Q: Which surface of the target does this minibinder cover?

A: It covers a mostly helical face of a STAS domain-containing protein from Actinoplanes, where leucines and a valine lie among arginines and an aspartate. Every structure and outcome here is a computed prediction, with no laboratory measurement behind it.

Q: The target sequence is: MYMTDPHYEIQRTRGRTGITVHLHLSGAFDRDAGRVLRTAMRDTFASGRRGLRVFVDVSAVESIGSECIDLLLVGYTRALRAGHGYEIVNAHGHIRQALALTGLCEPETLYAPDDWTGDLIGTPTPYSV

The starting binder is: EISFAVRVVELEKKSKTFEELKEAVKKAYYKRFPDFDDPEEFEEELKAFLFYAKRLFNKYNGR

Structure prediction before any mutation:
Amino acid sequence: MYMTDPHYEIQRTRGRTGITVHLHLSGAFDRDAGRVLRTAMRDTFASGRRGLRVFVDVSAVESIGSECIDLLLVGYTRALRAGHGYEIVNAHGHIRQALALTGLCEPETLYAPDDWTGDLIGTPTPYSV
Amino acid sequence: EISFAVRVVELEKKSKTFEELKEAVKKAYYKRFPDFDDPEEFEEELKAFLFYAKRLFNKYNGR
């Protein structure tokens, strides 16, 4: 098997609005990686703190299987139910294609607090124009 | 070997109401995962997919 073993690393950054959590995933997240990803998600949310902003960085992910795609979705719903922000970032190539079918790569701005600027929206919205 | 998340997206496209979508997702979930050893995990994952289905439905149907 040429694929790198699945790994994760968590970096927490304290800011004015709360804690930002970067979950960095690397290697092959195929059939055997579900246990690793479940552990990564548990560790990501383990602090018990409210109002986290979670960024799941998949730039170093070599492959992703159906179980792991589903676990990323479960992480998304867990974050929303707990009042956290959650976004998949740096998805490219076939990883982006796989995640885009679920909407995870084209996420709504689910954790956008009122203090961020909304100028990234290129389509007319009824309330701003 | 498509993920169940993608199956939910496909079911949302075919559903006219959220109740129709909810029942379709439940039916597909039980068909795909008929024997599950951890009942707590089984229910939490189903809740996650139903929550996802509701957000997809609201996004594309203005609810």

The first candidate is S3P+K47E+Y52F. Binder S3 rests on target S66 and I69, K47 lies near target R81, and Y52 touches target L73 and T102, hydrogen-bonding to the latter's backbone. Before I order it, is it predicted to hurt binding?

A: No, it is predicted to help, and all three mutations carry forward. The binder shifts: P3 keeps the serine's partners, F52 retains only target L73, and E44 gains a salt bridge to target R78. E47 only grazes target R81, but removing the repulsion between positive charges may contribute.

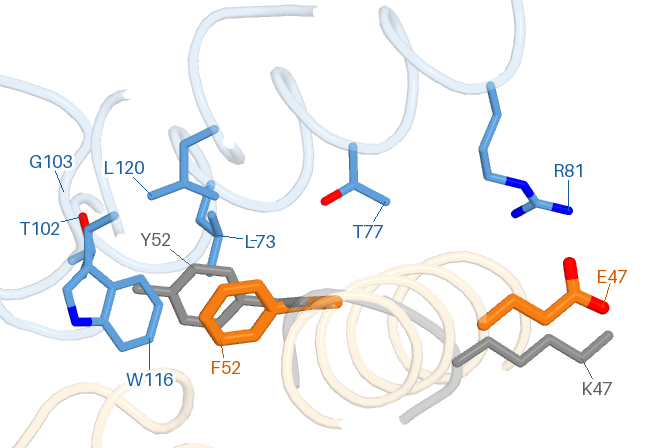
Y52F and K47E near target L73, R81 and T102, with old side chains gray, new ones orange and target residues blue. Only one of the repeated predictions is pictured each time, with dashes for its possible hydrogen bonds; the discussion ignores those that don't recur across predictions.

Q: In E10Q+K16N+E41I, only binder E41, on helix 3, has steady contacts to lose, including salt bridges to target R38 and R42. What is the expected affinity change?

A: A predicted increase, making this the best design so far. I41 lies against target R38 without either bridge. Isoleucine may suit the arginine's hydrocarbon stem, though its effect is not isolated.

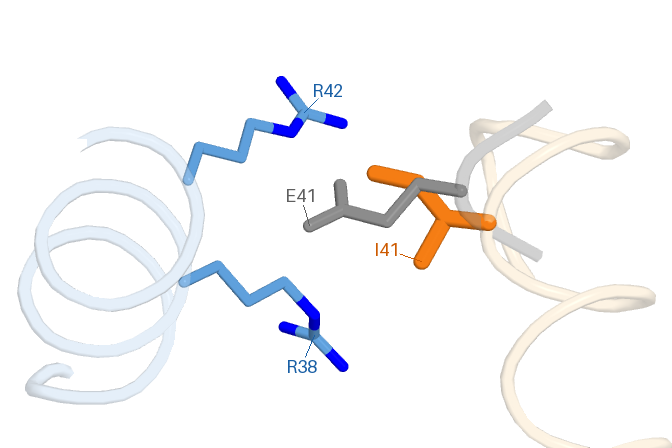
E41I beside target R38 and R42.

Q: Binder E1 grazes target S66, E44 pairs with target R78, and F51 lies on target T77, L80 and R81. Is E1W+E44D+F51W expected to keep, gain or lose binding?

A: It is expected to lose a great deal. The new residues keep those partners, but the binder shifts, separating I41 from target R38 and R55 from target L80. Bulkier rings or the shorter acid may force that movement.

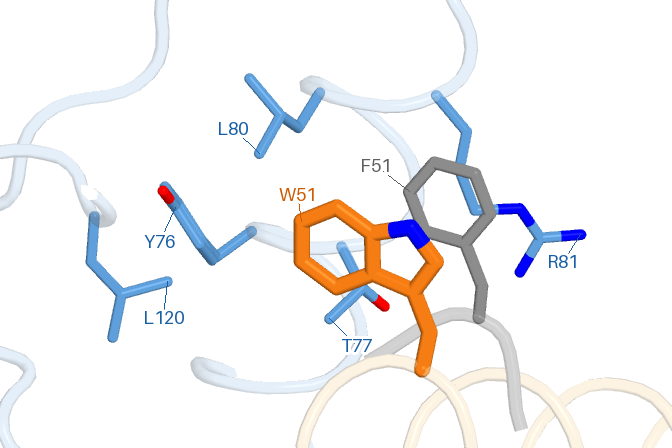
F51W among target Y76, T77, L80 and R81.

Q: Binder I41 touches target R38, A48 sits on target V74 and T77, and L56 brushes target L120 and I121. Can I41M+A48T+L56F be regarded as beneficial?

A: No, it is predicted to be detrimental. T48 adds a hydrogen bond to target T77 and other contacts form, but the shifted binder loses those of A5, F49 and R55 with target T102, L73 and L80, respectively. Crowding at binder position 48 is one possible cause.

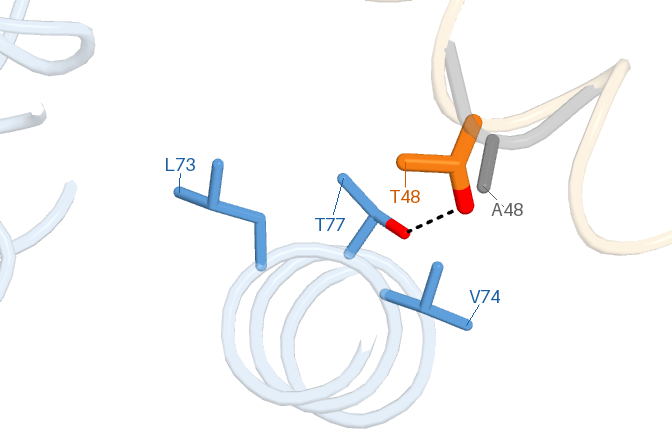
A48T facing target L73, V74 and T77.

Q: Binder P3 rests on target S66 and I69, E45 pairs with target R38, and both E45 and A48 touch target V74. Is P3R+E45I+A48I enhancing, neutral or detrimental?

A: Strongly detrimental in the prediction, with no reliable placement of the binder. Removing a salt bridge and enlarging two small interface residues could each contribute.

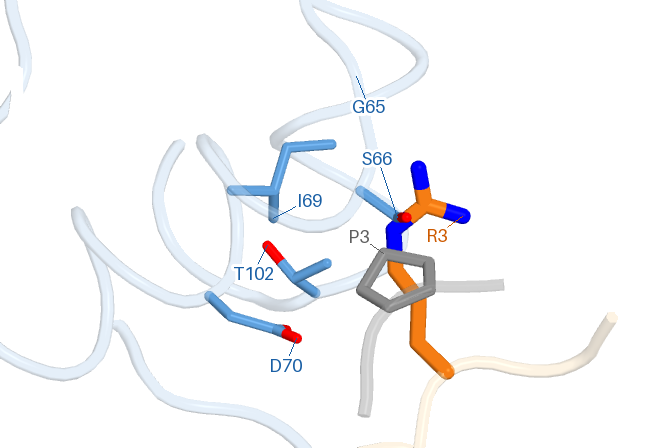
P3R near target S66, I69 and D70.

Q: Binder A5 bonds through its backbone to target D70 and touches target L73 and T102. F36 skims target R38, and A48 meets target V74 and T77. Would A5K+F36R+A48L hurt binding?

A: Yes, predicted binding suffers badly, and no dependable arrangement emerges. Long side chains may not fit where the two alanines approach the target.

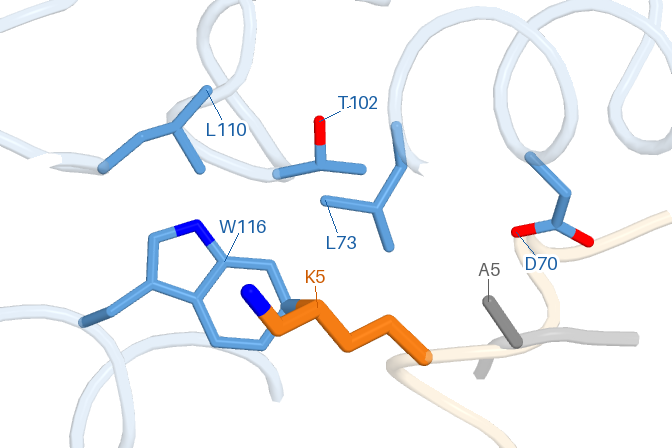
A5K near target D70, L73 and T102.

Q: What affinity change is expected from E1Q alone, at the binder terminus that grazes target S66?

A: None to speak of is predicted, so E1 stays. Q1 makes the same faint contact, suggesting that the negative charge is dispensable.

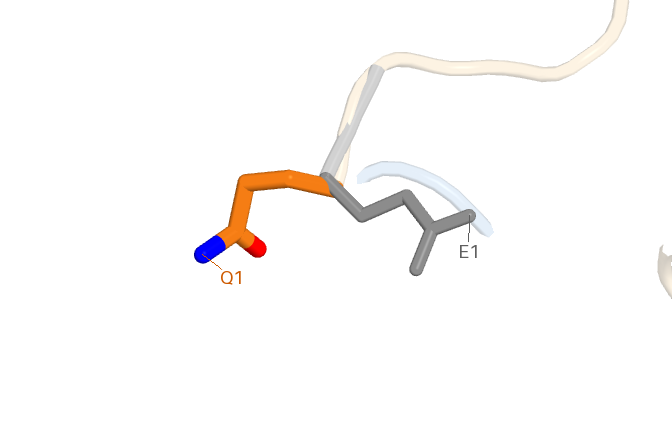
E1Q, with no target residue close enough to draw.

Q: On binder helix 3, F49 covers target D70 and L73, F51 covers target T77, L80 and R81, and F52 covers target L73 and I121. Should F49K+F51D+F52S keep, gain or lose binding?

A: It is predicted to lose heavily, leaving the binder's position uncertain. Replacing three rings with charged or polar groups probably strips away the interface's main nonpolar surface.

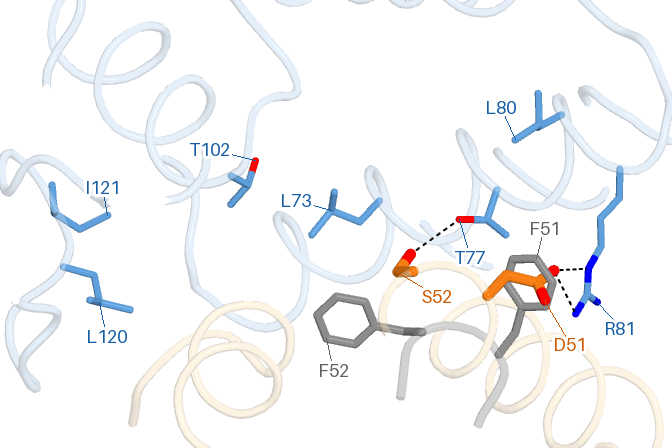
F51D and F52S opposite target L73, T77, L80, R81 and I121.

Q: E1Y puts a ring on the binder terminus that skims target S66. Can it be considered beneficial?

A: No, it is computed to be severely detrimental. Y1 still only skims target S66, so the contacts do not explain the drop.

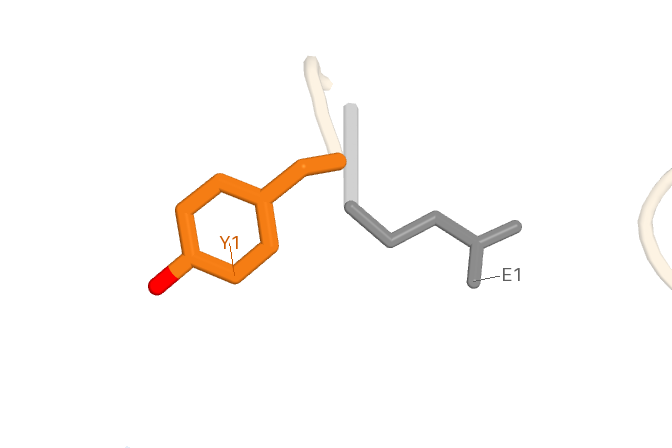
E1Y, with no target residue within drawing range.

Q: A48G removes the binder methyl group that sits on target V74 and T77. How would you classify its effect on affinity?

A: As enhancing, by prediction, and it joins the best design so far. The binder shifts, with G48 only brushing target T77 and R81. Glycine usually costs helix stability, but here it may let the helices settle together better. That fits the losses with threonine, isoleucine and leucine, although each comes with other mutations.

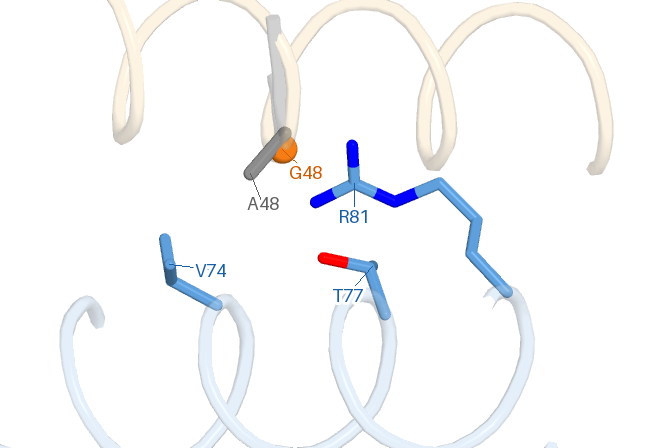
A48G facing target V74, T77 and R81.

Q: Binder I2 grazes target S66, E45 contacts target R38 and V74, and F51 still covers target T77, L80 and R81. Before I order I2M+E45I+F51M, does it hurt binding?

A: Yes, modelled binding falls sharply, and the complex has no trustworthy geometry. Isoleucine cannot replace the salt bridge to target R38, and flexible methionine may be a poor substitute for a flat ring.

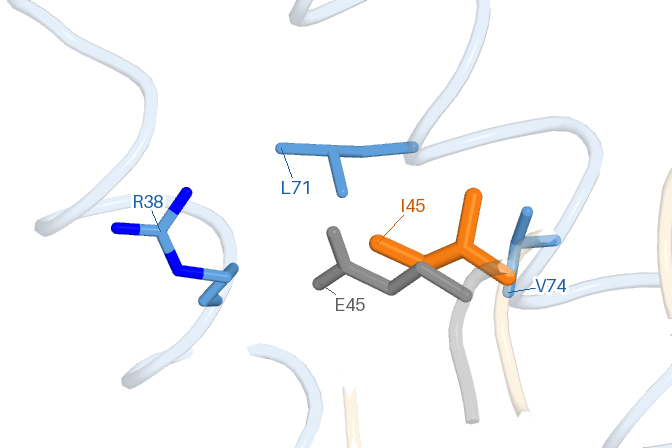
E45I near target R38, L71 and V74.

Q: E1G removes the side chain from the binder residue lightly touching target S66. What is the expected affinity change?

A: A predicted decrease. G1 keeps that light touch, so the contacts offer no reason.

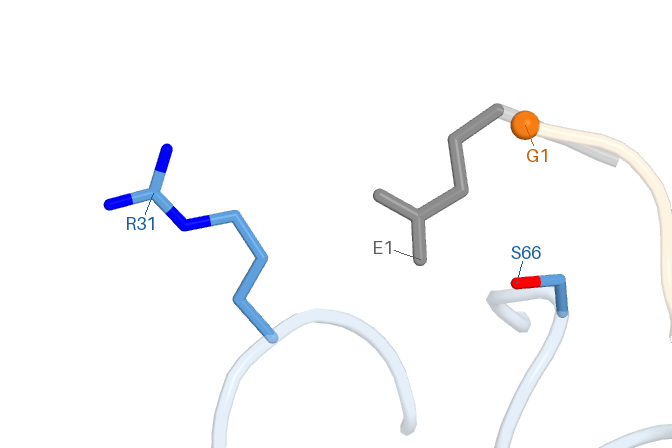
E1G near target R31 and S66.

Q: E1W+F51W+F52L alters that terminus, the ring over target T77, L80 and R81, and binder F52, now on target L73 and L120. Is binding likely to be kept, gained or lost?

A: A large loss is predicted, without a credible bound position. Reshaping adjacent rings may spoil their fit, but the terminus could also matter, since tyrosine there is damaging by itself.

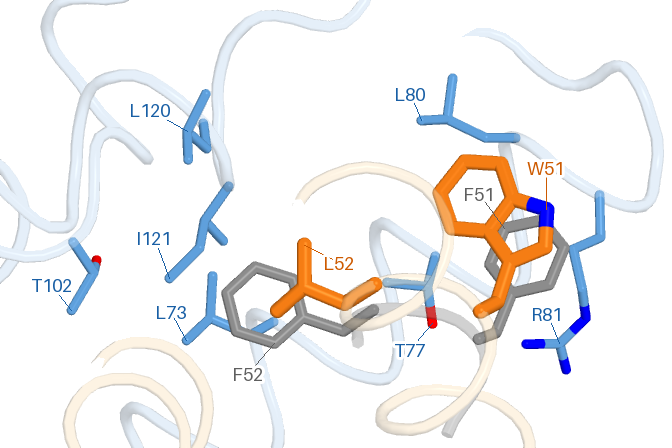
F51W and F52L among target L73, T77, L80, R81 and L120.

Q: Binder P3 lies on target S66 and I69, the F4 backbone bonds to target D70, and E45 bridges to target R38. Does P3Q+F4Y+E45M count as beneficial?

A: No, it is predicted to be highly detrimental, and the new contacts cannot be read with confidence. As with isoleucine, methionine at binder position 45 removes the charge facing target R38. Losing the rigid proline may add to the cost.

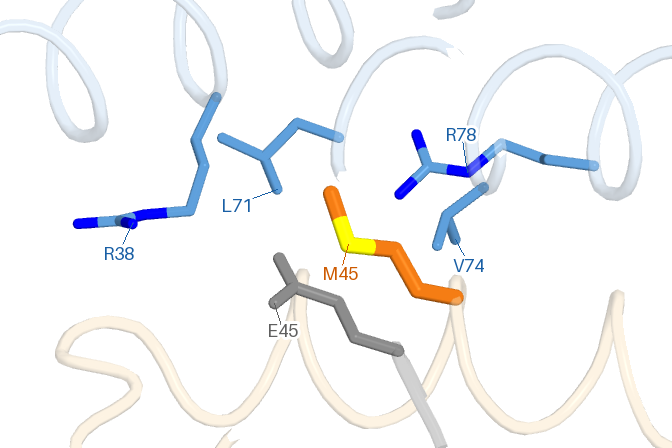
E45M near target R38, V74 and R78.

Q: Binder A5 contacts target D70 and T102, F51 covers target T77, L80 and R81, and Y60 hydrogen-bonds to the backbone of target T117. Is A5N+F51T+Y60L enhancing, neutral or detrimental?

A: Very detrimental, as modelled, with the binder's placement unresolved. Asparagine may crowd a close approach, threonine offers less surface than phenylalanine, and leucine lacks tyrosine's hydroxyl. Their effects cannot be separated.

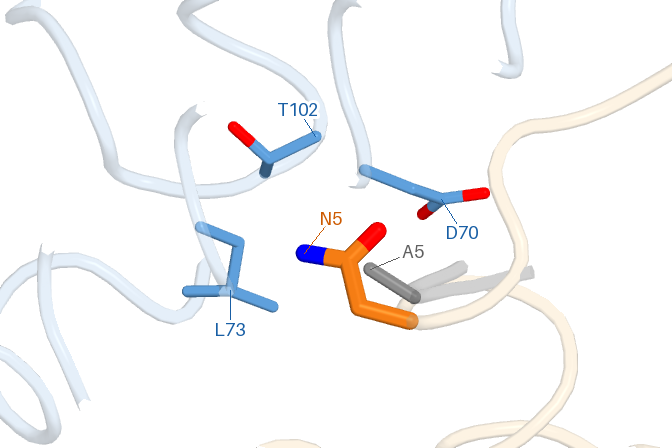
A5N beside target D70, L73 and T102.

Q: On binder helix 1, R7 has no lasting target contact and K13 brushes target D114 and D115. Would R7Q+K13R hurt binding?

A: No, it is predicted to be essentially neutral, and it is not carried forward. Neither new residue holds a steady contact, so little seems to be gained or lost.

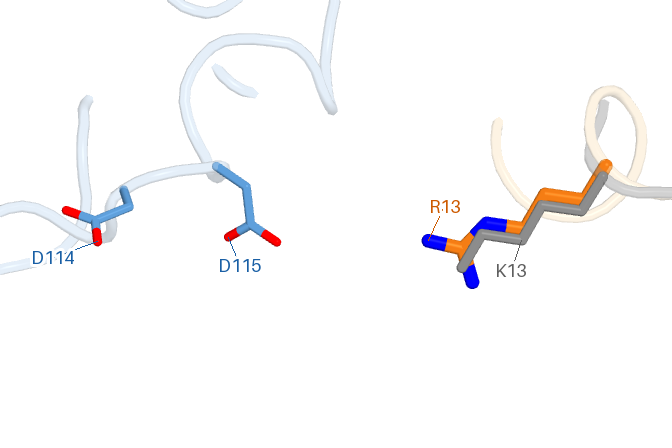
K13R near target D114 and D115.

Q: Binder V9 touches target T117, and R55 leans on target L80. What affinity change is expected for V9I+R55M?

A: A computed increase, and both mutations are kept. I9 now meets target T102, and M55 nestles against target Y76, L80 and L120, although E45 leaves target V74. Methionine plausibly suits that nonpolar patch better than arginine, but I9 may share the credit.

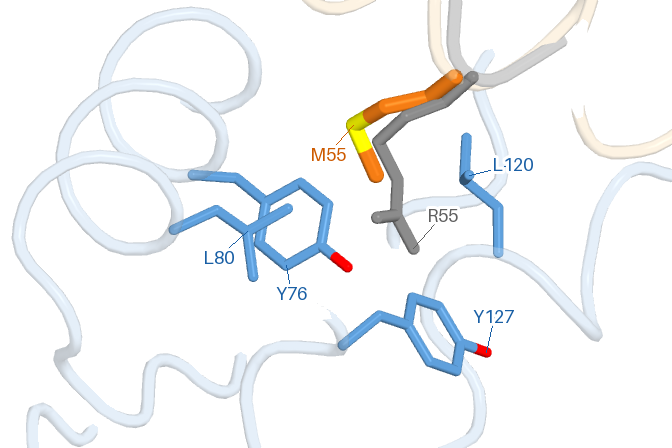
R55M among target Y76, L80 and L120.

Q: Which design is best overall?

A: The one carrying S3P+V9I+E10Q+K16N+E41I+K47E+A48G+Y52F+R55M, which is predicted to be far better than the start and has a confidently modelled interface.

Its sequence is: EIPFAVRVIQLEKKSNTFEELKEAVKKAYYKRFPDFDDPEIFEEELEGFLFFAKMLFNKYNGR

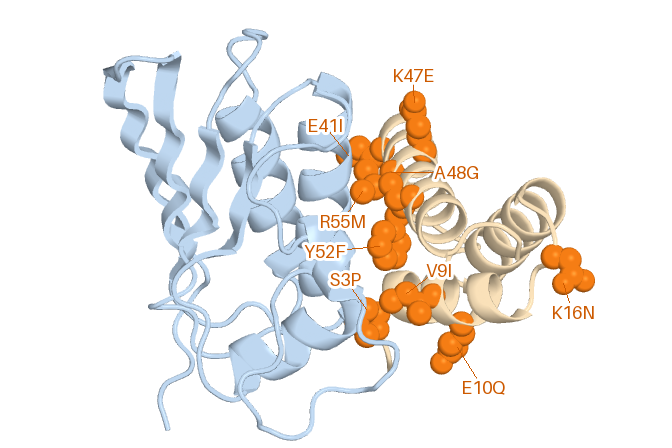
The whole final complex, with the target pale blue, the binder pale orange and side chains that differ from the start as orange spheres.

Q: What does this target want from a binder?

A: The predictions favor a nonpolar face on binder helix 3, with F49, F51, F52 and M55 covering target L73, V74, Y76, T77, L80 and L120. They favor glycine at binder position 48, the only gain traced to a single mutation. Target R38 takes a salt bridge from binder E45, with F36 and I41 alongside, and an acid at binder position 47 may suit target R81 better than lysine does.

At the start of binder helix 1, P3 rests on target S66 and I69, while the F4 and A5 backbones hydrogen-bond to target D70. Nonpolar V6 and I9 meet target L101 and T102. Binder K13 pairs with target D115, and K59 bonds to the backbone of target T117.

The predictions disfavor candidates that enlarge binder positions 5 or 48, remove the acid at 45, or replace the helix 3 phenylalanines, though that evidence comes from combined mutations. They also disfavor tyrosine or glycine at binder position 1, for reasons the contacts do not reveal.